The target is a bacterial DUF1722 domain-containing protein, possibly a single domain of a longer chain. The binder is a nanobody of 112 residues.

Target sequence: MSGARSSGVFIKFHAEHKLLLMSHSEKHCRQMGILLAQAPGRSSLNELSKKYEVLLLDGLKCMATVKKHVNVLQHMLGYFRELITADEKKEMLDIISQYAKSDLPLIVPLTLFRHYVRKYGVKYLADQYYLNPHPAELILKNHA

Starting nanobody: EVQLVESGGGLVQAGGSLRLSCVASGIPIMNEVHAWYRQPPGNERDWVATIFERSRSEADSVKGRFTVSRDNAKNTLYLQMNSLEPEDTATYYCWDIDHKIWGQGTLVTVSS

Backbone model:
Amino acid sequence: MSGARSSGVFIKFHAEHKLLLMSHSEKHCRQMGILLAQAPGRSSLNELSKKYEVLLLDGLKCMATVKKHVNVLQHMLGYFRELITADEKKEMLDIISQYAKSDLPLIVPLTLFRHYVRKYGVKYLADQYYLNPHPAELILKNHA
Amino acid sequence: EVQLVESGGGLVQAGGSLRLSCVASGIPIMNEVHAWYRQPPGNERDWVATIFERSRSEADSVKGRFTVSRDNAKNTLYLQMNSLEPEDTATYYCWDIDHKIWGQGTLVTVSS
């Protein structure tokens, strides 16, 4: 009982931070997801919590590079596969390409994706910290 | 509109085989962690198997008998169950941890 409720907190956290974690380390993000896939019915929150937190901290120490951000942007595009028009898909791909070439700062594709998330009501993406950074972080990402 | 739908359950004799399917709608399964769980009658859900891309793991009780796989083109997860035993009788669920979605379940009954 308590293990299932406790694992629910980590599952919610992971779901909301998935894309942010991917932008730092897809490897650690994967390991955290695999750990949590076994969490329902586990007997000990302490063991789960310790393992998850170590993976989280180690993952966040990895630098979020342009290539990693491109991977995240392309992953998000998959949620629009059946929703967007051909013109909208071309626009999203063009902006990702320009970002990958360092022609645009990250804030530009992020703003575009936030627009489409709102337009099409994609709840999973709307809940992502990756798309809704703290205001100070948003200012820093715009200059990075 | 986001959902997981399991199918392929049924009645099977001990030693037999079944393949369960889980079709995802409104979410991708590529680059996502998925799991199979089972709930024996009157018991809690137990972890069966996990898959992420080519990486997979199975519970000790089913290792060597159950194989998890997926088809990205069909957006479908599979659980191949071989050498079934009466204790494998349960409702089987697929779970998408990232989207926090469970399927409706499919019943597997293994008779002796």

Residues are numbered sequentially along each chain, not by an antibody scheme. Every structure and every effect on binding described here is a computer prediction, and none has been measured.

The site is mostly helical. It offers nonpolar surface at the target's Ile11, Ile34, Leu36, Ala37 and the loop residue Pro40, charges at Lys18, Glu26 and Arg30, and rings at His75, Tyr79 and Tyr124. The starting nanobody meets it with all three CDR loops and with framework residues Tyr37, Trp47 and Trp102. Each variant is built on the best design so far and compared with it.

What does Ile97→Trp do? The binder's Ile97, in CDR3, rests against the target's Ile11 and Leu36.

Result: Predicted affinity decreases sharply, and the variant cannot be placed on the target with confidence. There are no reliable new contacts to read, but the indole may be too bulky for the space isoleucine fills. Ile97 stays.

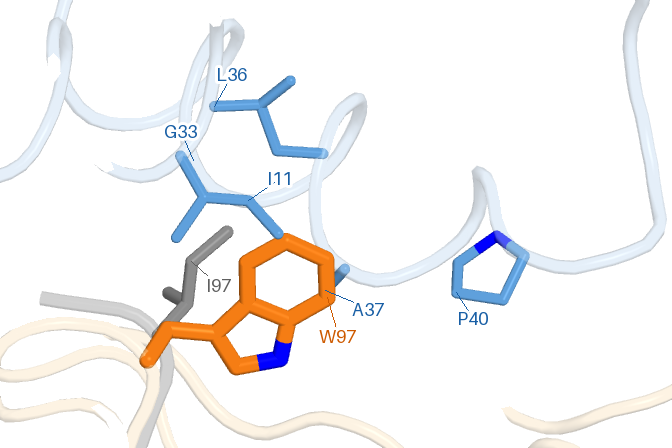
Ile97→Trp beside the target's Ile11, Leu36 and Ala37, with the old side chain in gray, the new one in orange and target residues in blue. These views use one predicted model apiece and draw its polar contacts as dashes; a bond that most other predictions lack is treated as absent in the text.

How does Glu32→Asn fare? Glu32, in CDR1, forms a salt bridge with the target's Lys18 and hydrogen bonds to its His75 and Tyr79.

Result: The substitution is predicted to be beneficial and is carried forward. Asn32 gives up those interactions for a hydrogen bond to Lys18, and the backbone of the binder's Asn31 now bonds to that lysine too. The shorter, neutral side chain may let the loop settle around Lys18, a reminder that a salt bridge is not automatically the best option.

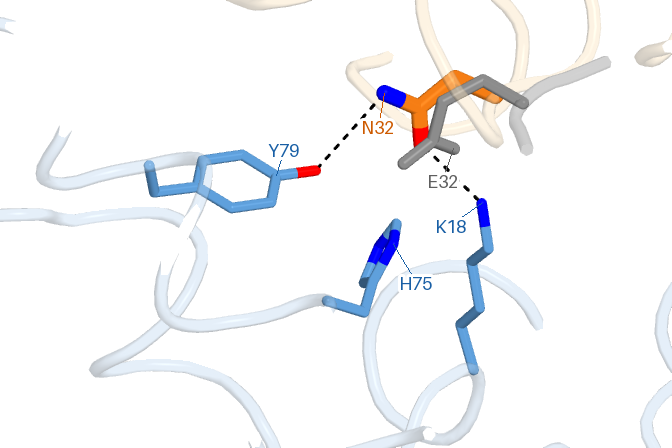
Glu32→Asn with the target's Lys18, His75 and Tyr79.

What happens with Lys100→His? This CDR3 lysine lies against the target's Ile11 and Ala15.

Result: The variant scores far below the best design so far, with no dependable binding geometry. Lysine's flexible hydrocarbon stem can lie along a nonpolar helix face while its charge stays in water, which a short, polar ring probably cannot imitate. Lys100 is retained.

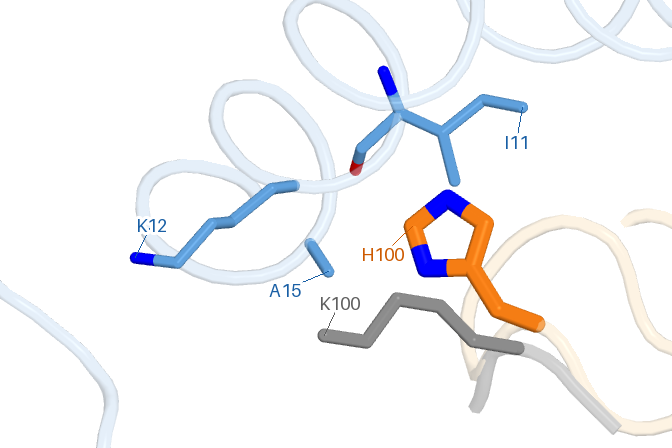
Lys100→His, overlaid on the earlier design's pose, with the target's Ile11, Lys12 and Ala15.

What follows from Pro28→Arg? In CDR1, Pro28 sits against the ring of the target's Tyr79.

Result: The change is predicted to be strongly deleterious, and where the nanobody would sit becomes uncertain. Proline both restrains the backbone and offers a compact nonpolar face to an aromatic ring, and arginine may forfeit both advantages. The proline remains.

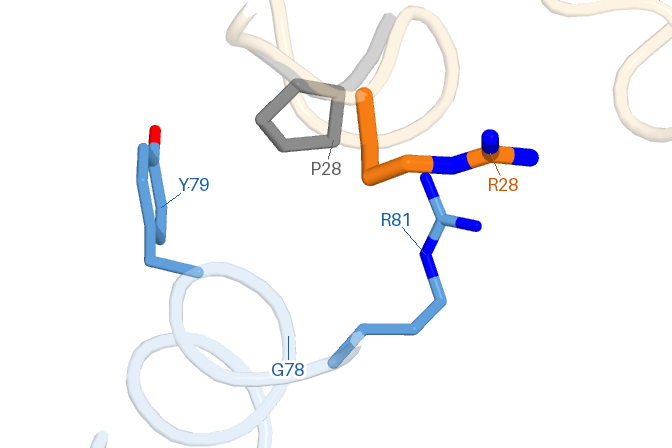
Pro28→Arg, overlaid on the earlier design's pose, near the target's Gly78, Tyr79 and Arg81.

How about Ile97→Asn? In the design carrying Asn32, the binder's Ile97 contacts the target's Ala37.

Result: Predicted affinity falls steeply, and no trustworthy complex emerges. Asparagine is close to isoleucine in size, so the likely cost is putting a polar amide in nonpolar surroundings. Together with the tryptophan variant, this suggests that both size and hydrophobicity matter, and Ile97 is kept.

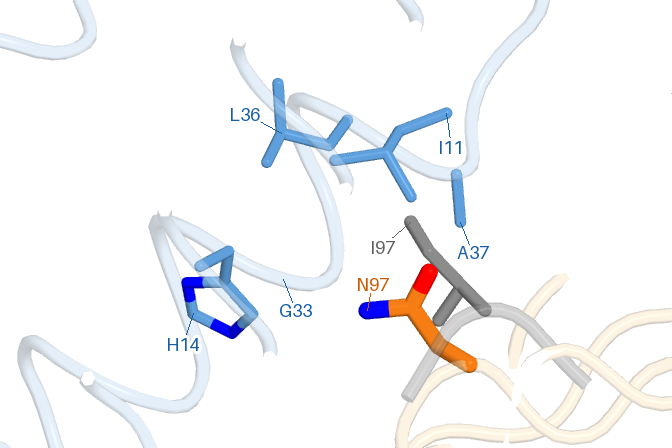
Ile97→Asn among the target's Ile11, His14, Gly33, Leu36 and Ala37.

What is the effect of Asp98→Asn? Asp98, in CDR3, lies against the target's Lys18 and makes a salt bridge with it.

Result: This variant scores far lower, and its placement is unreliable. The substitution nearly preserves shape while removing the negative charge, which points to the charge as the important feature. With position 32 now neutral, Asp98 is the remaining salt-bridge partner for Lys18, and it stays.

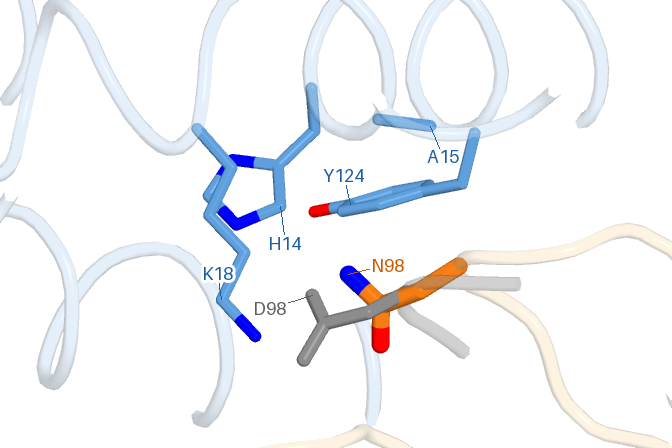
Asp98→Asn with the target's His14, Ala15, Lys18 and Tyr124.

Where does Ala35→Tyr/Asp98→Ser lead? The binder's Ala35, in CDR1, only grazes the target's Ala37, while Asp98 pairs with Lys18.

Result: Predicted affinity decreases, and the nanobody adopts a different pose. Ser98 hydrogen bonds to the target's His17 and lies against His17 and Tyr129, while Tyr35 just brushes Leu60. Either the lost charge or the added bulk could displace the binder, and this variant cannot separate them. Neither substitution is adopted.

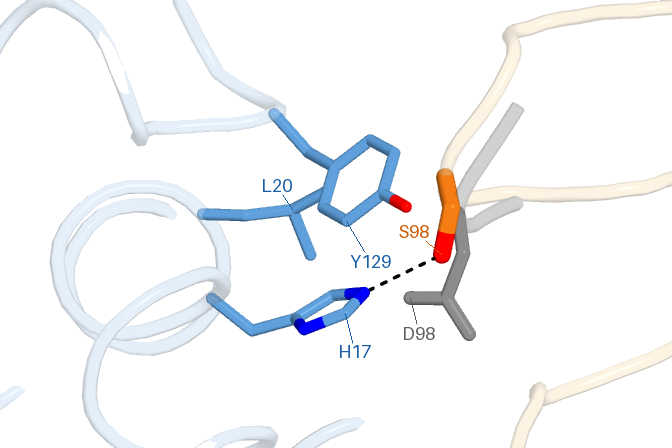
Asp98→Ser, with the old binder overlaid on the new pose, near the target's His17, Leu20 and Tyr129.

What comes of Pro28→Phe? The proline's partner is still the target's Tyr79.

Result: The substitution is predicted to be highly deleterious, leaving no credible docked arrangement. Phenylalanine could in principle stack with tyrosine, yet it fares poorly just as arginine does. Proline's small size or its hold on the loop therefore seems more important than nonpolar character alone, and Pro28 is kept.

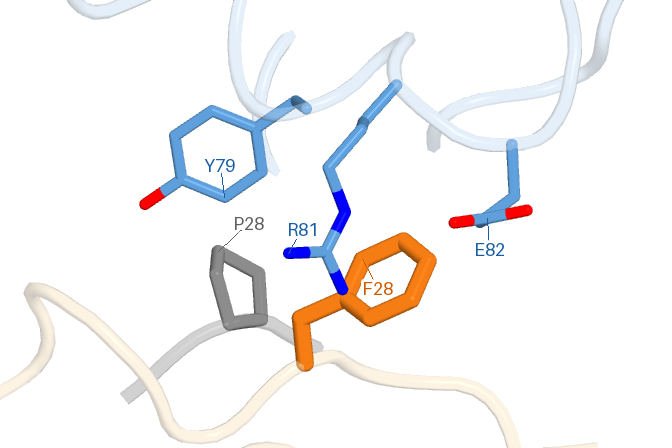
Pro28→Phe near the target's Tyr79, Arg81 and Glu82.

How does Met30→Arg/Phe52→Tyr compare? The binder's Met30, in CDR1, has only a glancing contact with the target's His75. Phe52, in CDR2, rests on the target's Arg30 and Ile34.

Result: Predicted affinity increases, and both substitutions join the best design so far. Tyr52 keeps the packing and adds a hydrogen bond to the target's Glu26, while the binder's new Arg30 still only skims His75. The added bond is a plausible contributor, but neither change is tested alone, so the gain belongs to the pair.

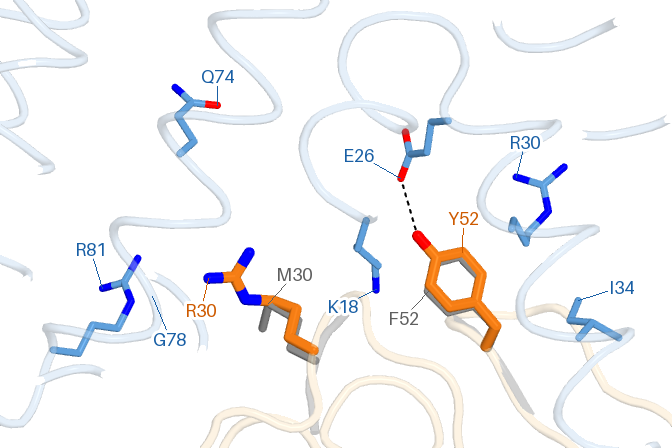
Met30→Arg/Phe52→Tyr with the target's Lys18, Glu26, Arg30 and Ile34.

What does Tyr52→His/Ile97→Leu bring? Tyr52 bonds to the target's Glu26 and covers its Arg30 and Ile34, and Ile97 touches its Ala37.

Result: The pair scores far below the best design so far and is discarded. His52 keeps the packing but not the Glu26 bond, and Leu97 reaches the target's Ile11 and Leu36 as well as Ala37. Elsewhere, the binder's Ser55 gains contact with Ile34, and Lys100 loses Ala15. These contacts do not explain so large a drop. Histidine may be too polar, or leucine's different branching may disturb CDR3.

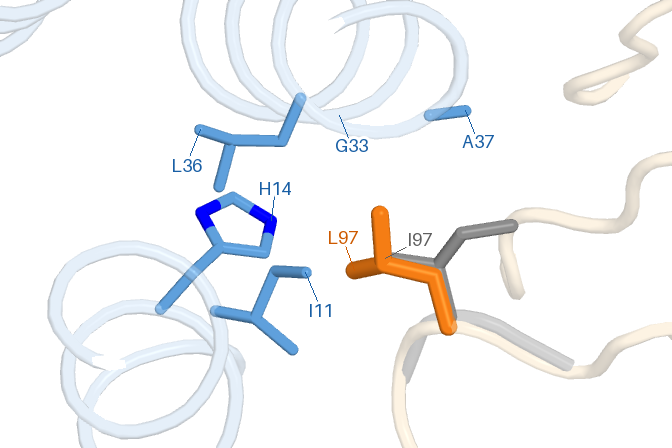
Ile97→Leu with the target's Ile11, His14, Gly33, Leu36 and Ala37.

What about Ser57→Asp/Lys100→Tyr? Ser57, in CDR2, is at the fringe of the target's Gln38, and Lys100 spans its Ile11 and Ala15.

Result: The combination is predicted to be deleterious and is not kept. Asp57 remains marginal to Gln38, while Tyr100 holds Ile11 but loses Ala15. That fits the idea that a ring follows this helix less well than lysine does, although the added negative charge at position 57 may share the blame.

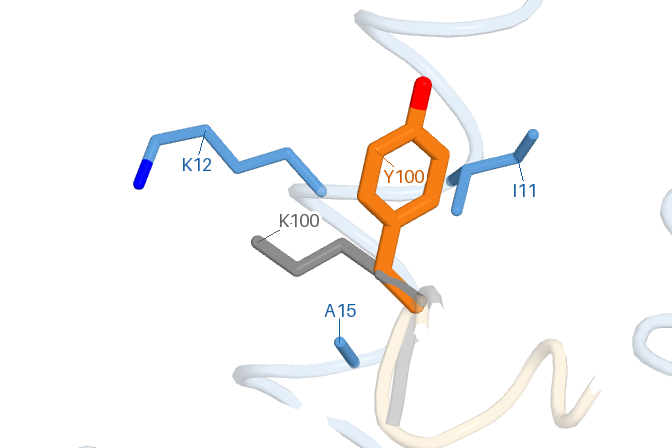
Lys100→Tyr beside the target's Ile11, Lys12 and Ala15.

What happens with Asn31→Ile? This CDR1 residue hydrogen bonds to the target's Lys18 through its backbone.

Result: Predicted affinity decreases greatly, so Asn31 stays. Ile31 lies against the target's His75, and the bond to Lys18 is gone. A backbone bond can still depend on the side chain: asparagine readily adopts turn shapes that β-branched isoleucine resists, so the loop may no longer present its backbone in the same way.

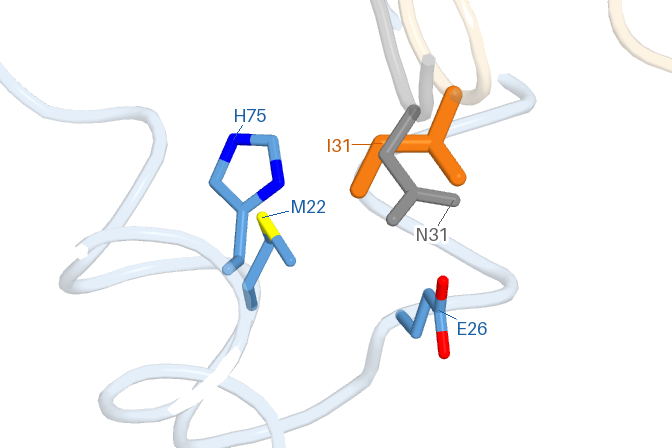
Asn31→Ile near the target's Met22, Glu26 and His75.

How does Tyr52→Ile fare? The tyrosine packs against the target's Arg30 and Ile34 and hydrogen bonds to its Glu26.

Result: The variant scores above the best design so far and takes its place. Ile52 keeps the contacts with Arg30 and Ile34 and has no bond to Glu26, so that bond is dispensable. A compact aliphatic group may simply fit better against Ile34 and the arginine's hydrocarbon stem. This also cautions against crediting the earlier gain to tyrosine's hydroxyl.

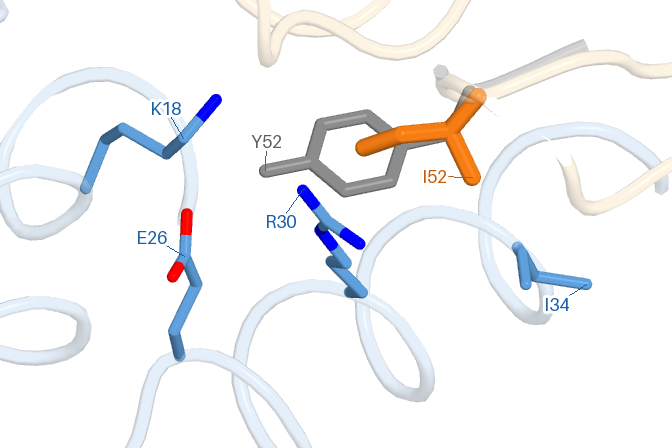
Tyr52→Ile with the target's Lys18, Glu26, Arg30 and Ile34.

What follows from Ile52→Ser/Asp98→Asn? Ile52 sits on the target's Arg30 and Ile34, and Asp98 forms the salt bridge with Lys18.

Result: Predicted affinity drops steeply, and the pose shifts. Ser52 still contacts Arg30 and Ile34, but Asn98 makes only faint contact with the target's His14, Ala15, Lys18 and Tyr124. The binder's Thr50 and Trp95 lose Ala37, and Trp95 also loses Pro40. Asp98→Asn is already highly deleterious alone in an earlier design, so it may account for the drop, leaving serine's share unknown. Both substitutions are set aside.

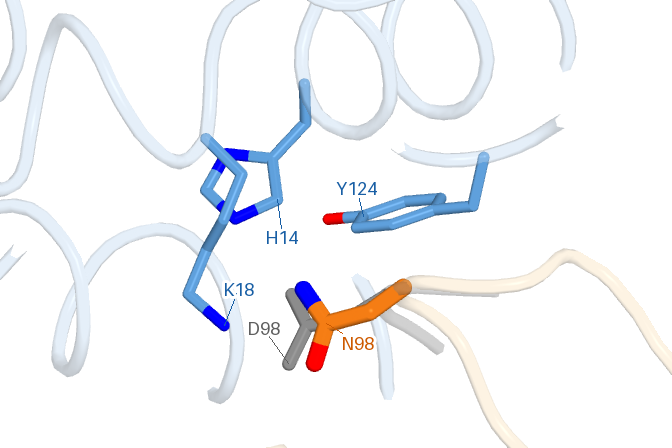
Asp98→Asn with the target's His14, Lys18 and Tyr124.

What does Glu53→Ser do? Glu53, in CDR2, lies along the target's Arg30.

Result: The substitution is predicted to be deleterious, and Glu53 is retained. Ser53 scarcely reaches the arginine. Glutamate's length probably supplies useful contact, and its charge may complement the arginine even without a modelled salt bridge.

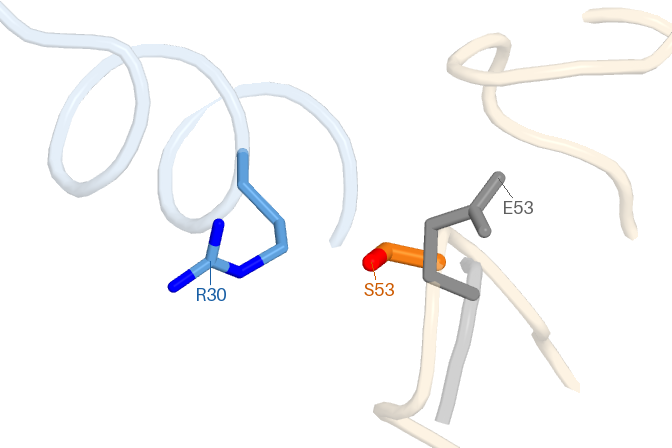
Glu53→Ser beside the target's Arg30.

The best design overall carries Met30→Arg/Glu32→Asn/Phe52→Ile. It scores far above the starting nanobody, and its interface is predicted with confidence.

Final nanobody: EVQLVESGGGLVQAGGSLRLSCVASGIPIRNNVHAWYRQPPGNERDWVATIIERSRSEADSVKGRFTVSRDNAKNTLYLQMNSLEPEDTATYYCWDIDHKIWGQGTLVTVSS

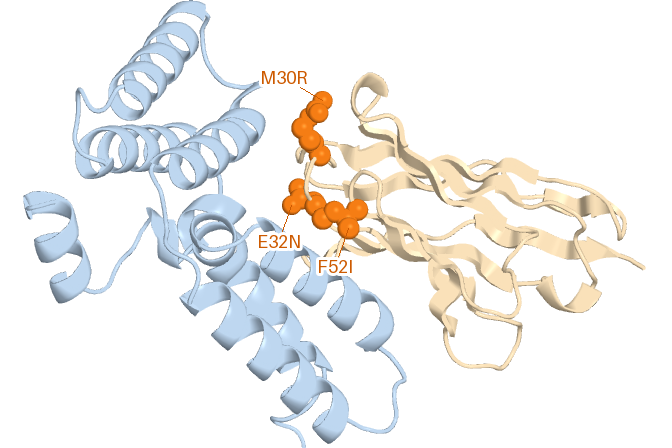
The final complex, with the target in pale blue, the binder in pale orange and the side chains that differ from the start as orange spheres.

The predictions favor a binder that surrounds the target's Lys18 with a negative charge from Asp98, a hydrogen bond from Asn32 and a backbone bond from Asn31, which in the final design also bonds to the target's Arg30. They favor moderately sized nonpolar side chains on the helical surface, with Ile97 against Ala37 and Ile52 against Arg30 and Ile34, and the longer, acidic Glu53 beside that arginine. Compact Pro28 suits the target's Tyr79, and flexible Lys100 suits its Ile11 and Ala15.

Other binder residues carry the modelled interface but are never varied. Trp95 covers the target's Ile11, Ala37 and Pro40, Tyr37 bonds to the backbone of Ala37, Trp47 meets Gln38, and His99 engages Tyr79 and Tyr124.

The predictions disfavor removing the charge at position 98, placing a bulky or polar residue at 97, replacing Pro28 with a large side chain, putting a ring at 100, using isoleucine at 31 or shortening Glu53 to serine. On this target, an extra hydrogen bond or contact is expected to matter less than side chains that fit the existing pose.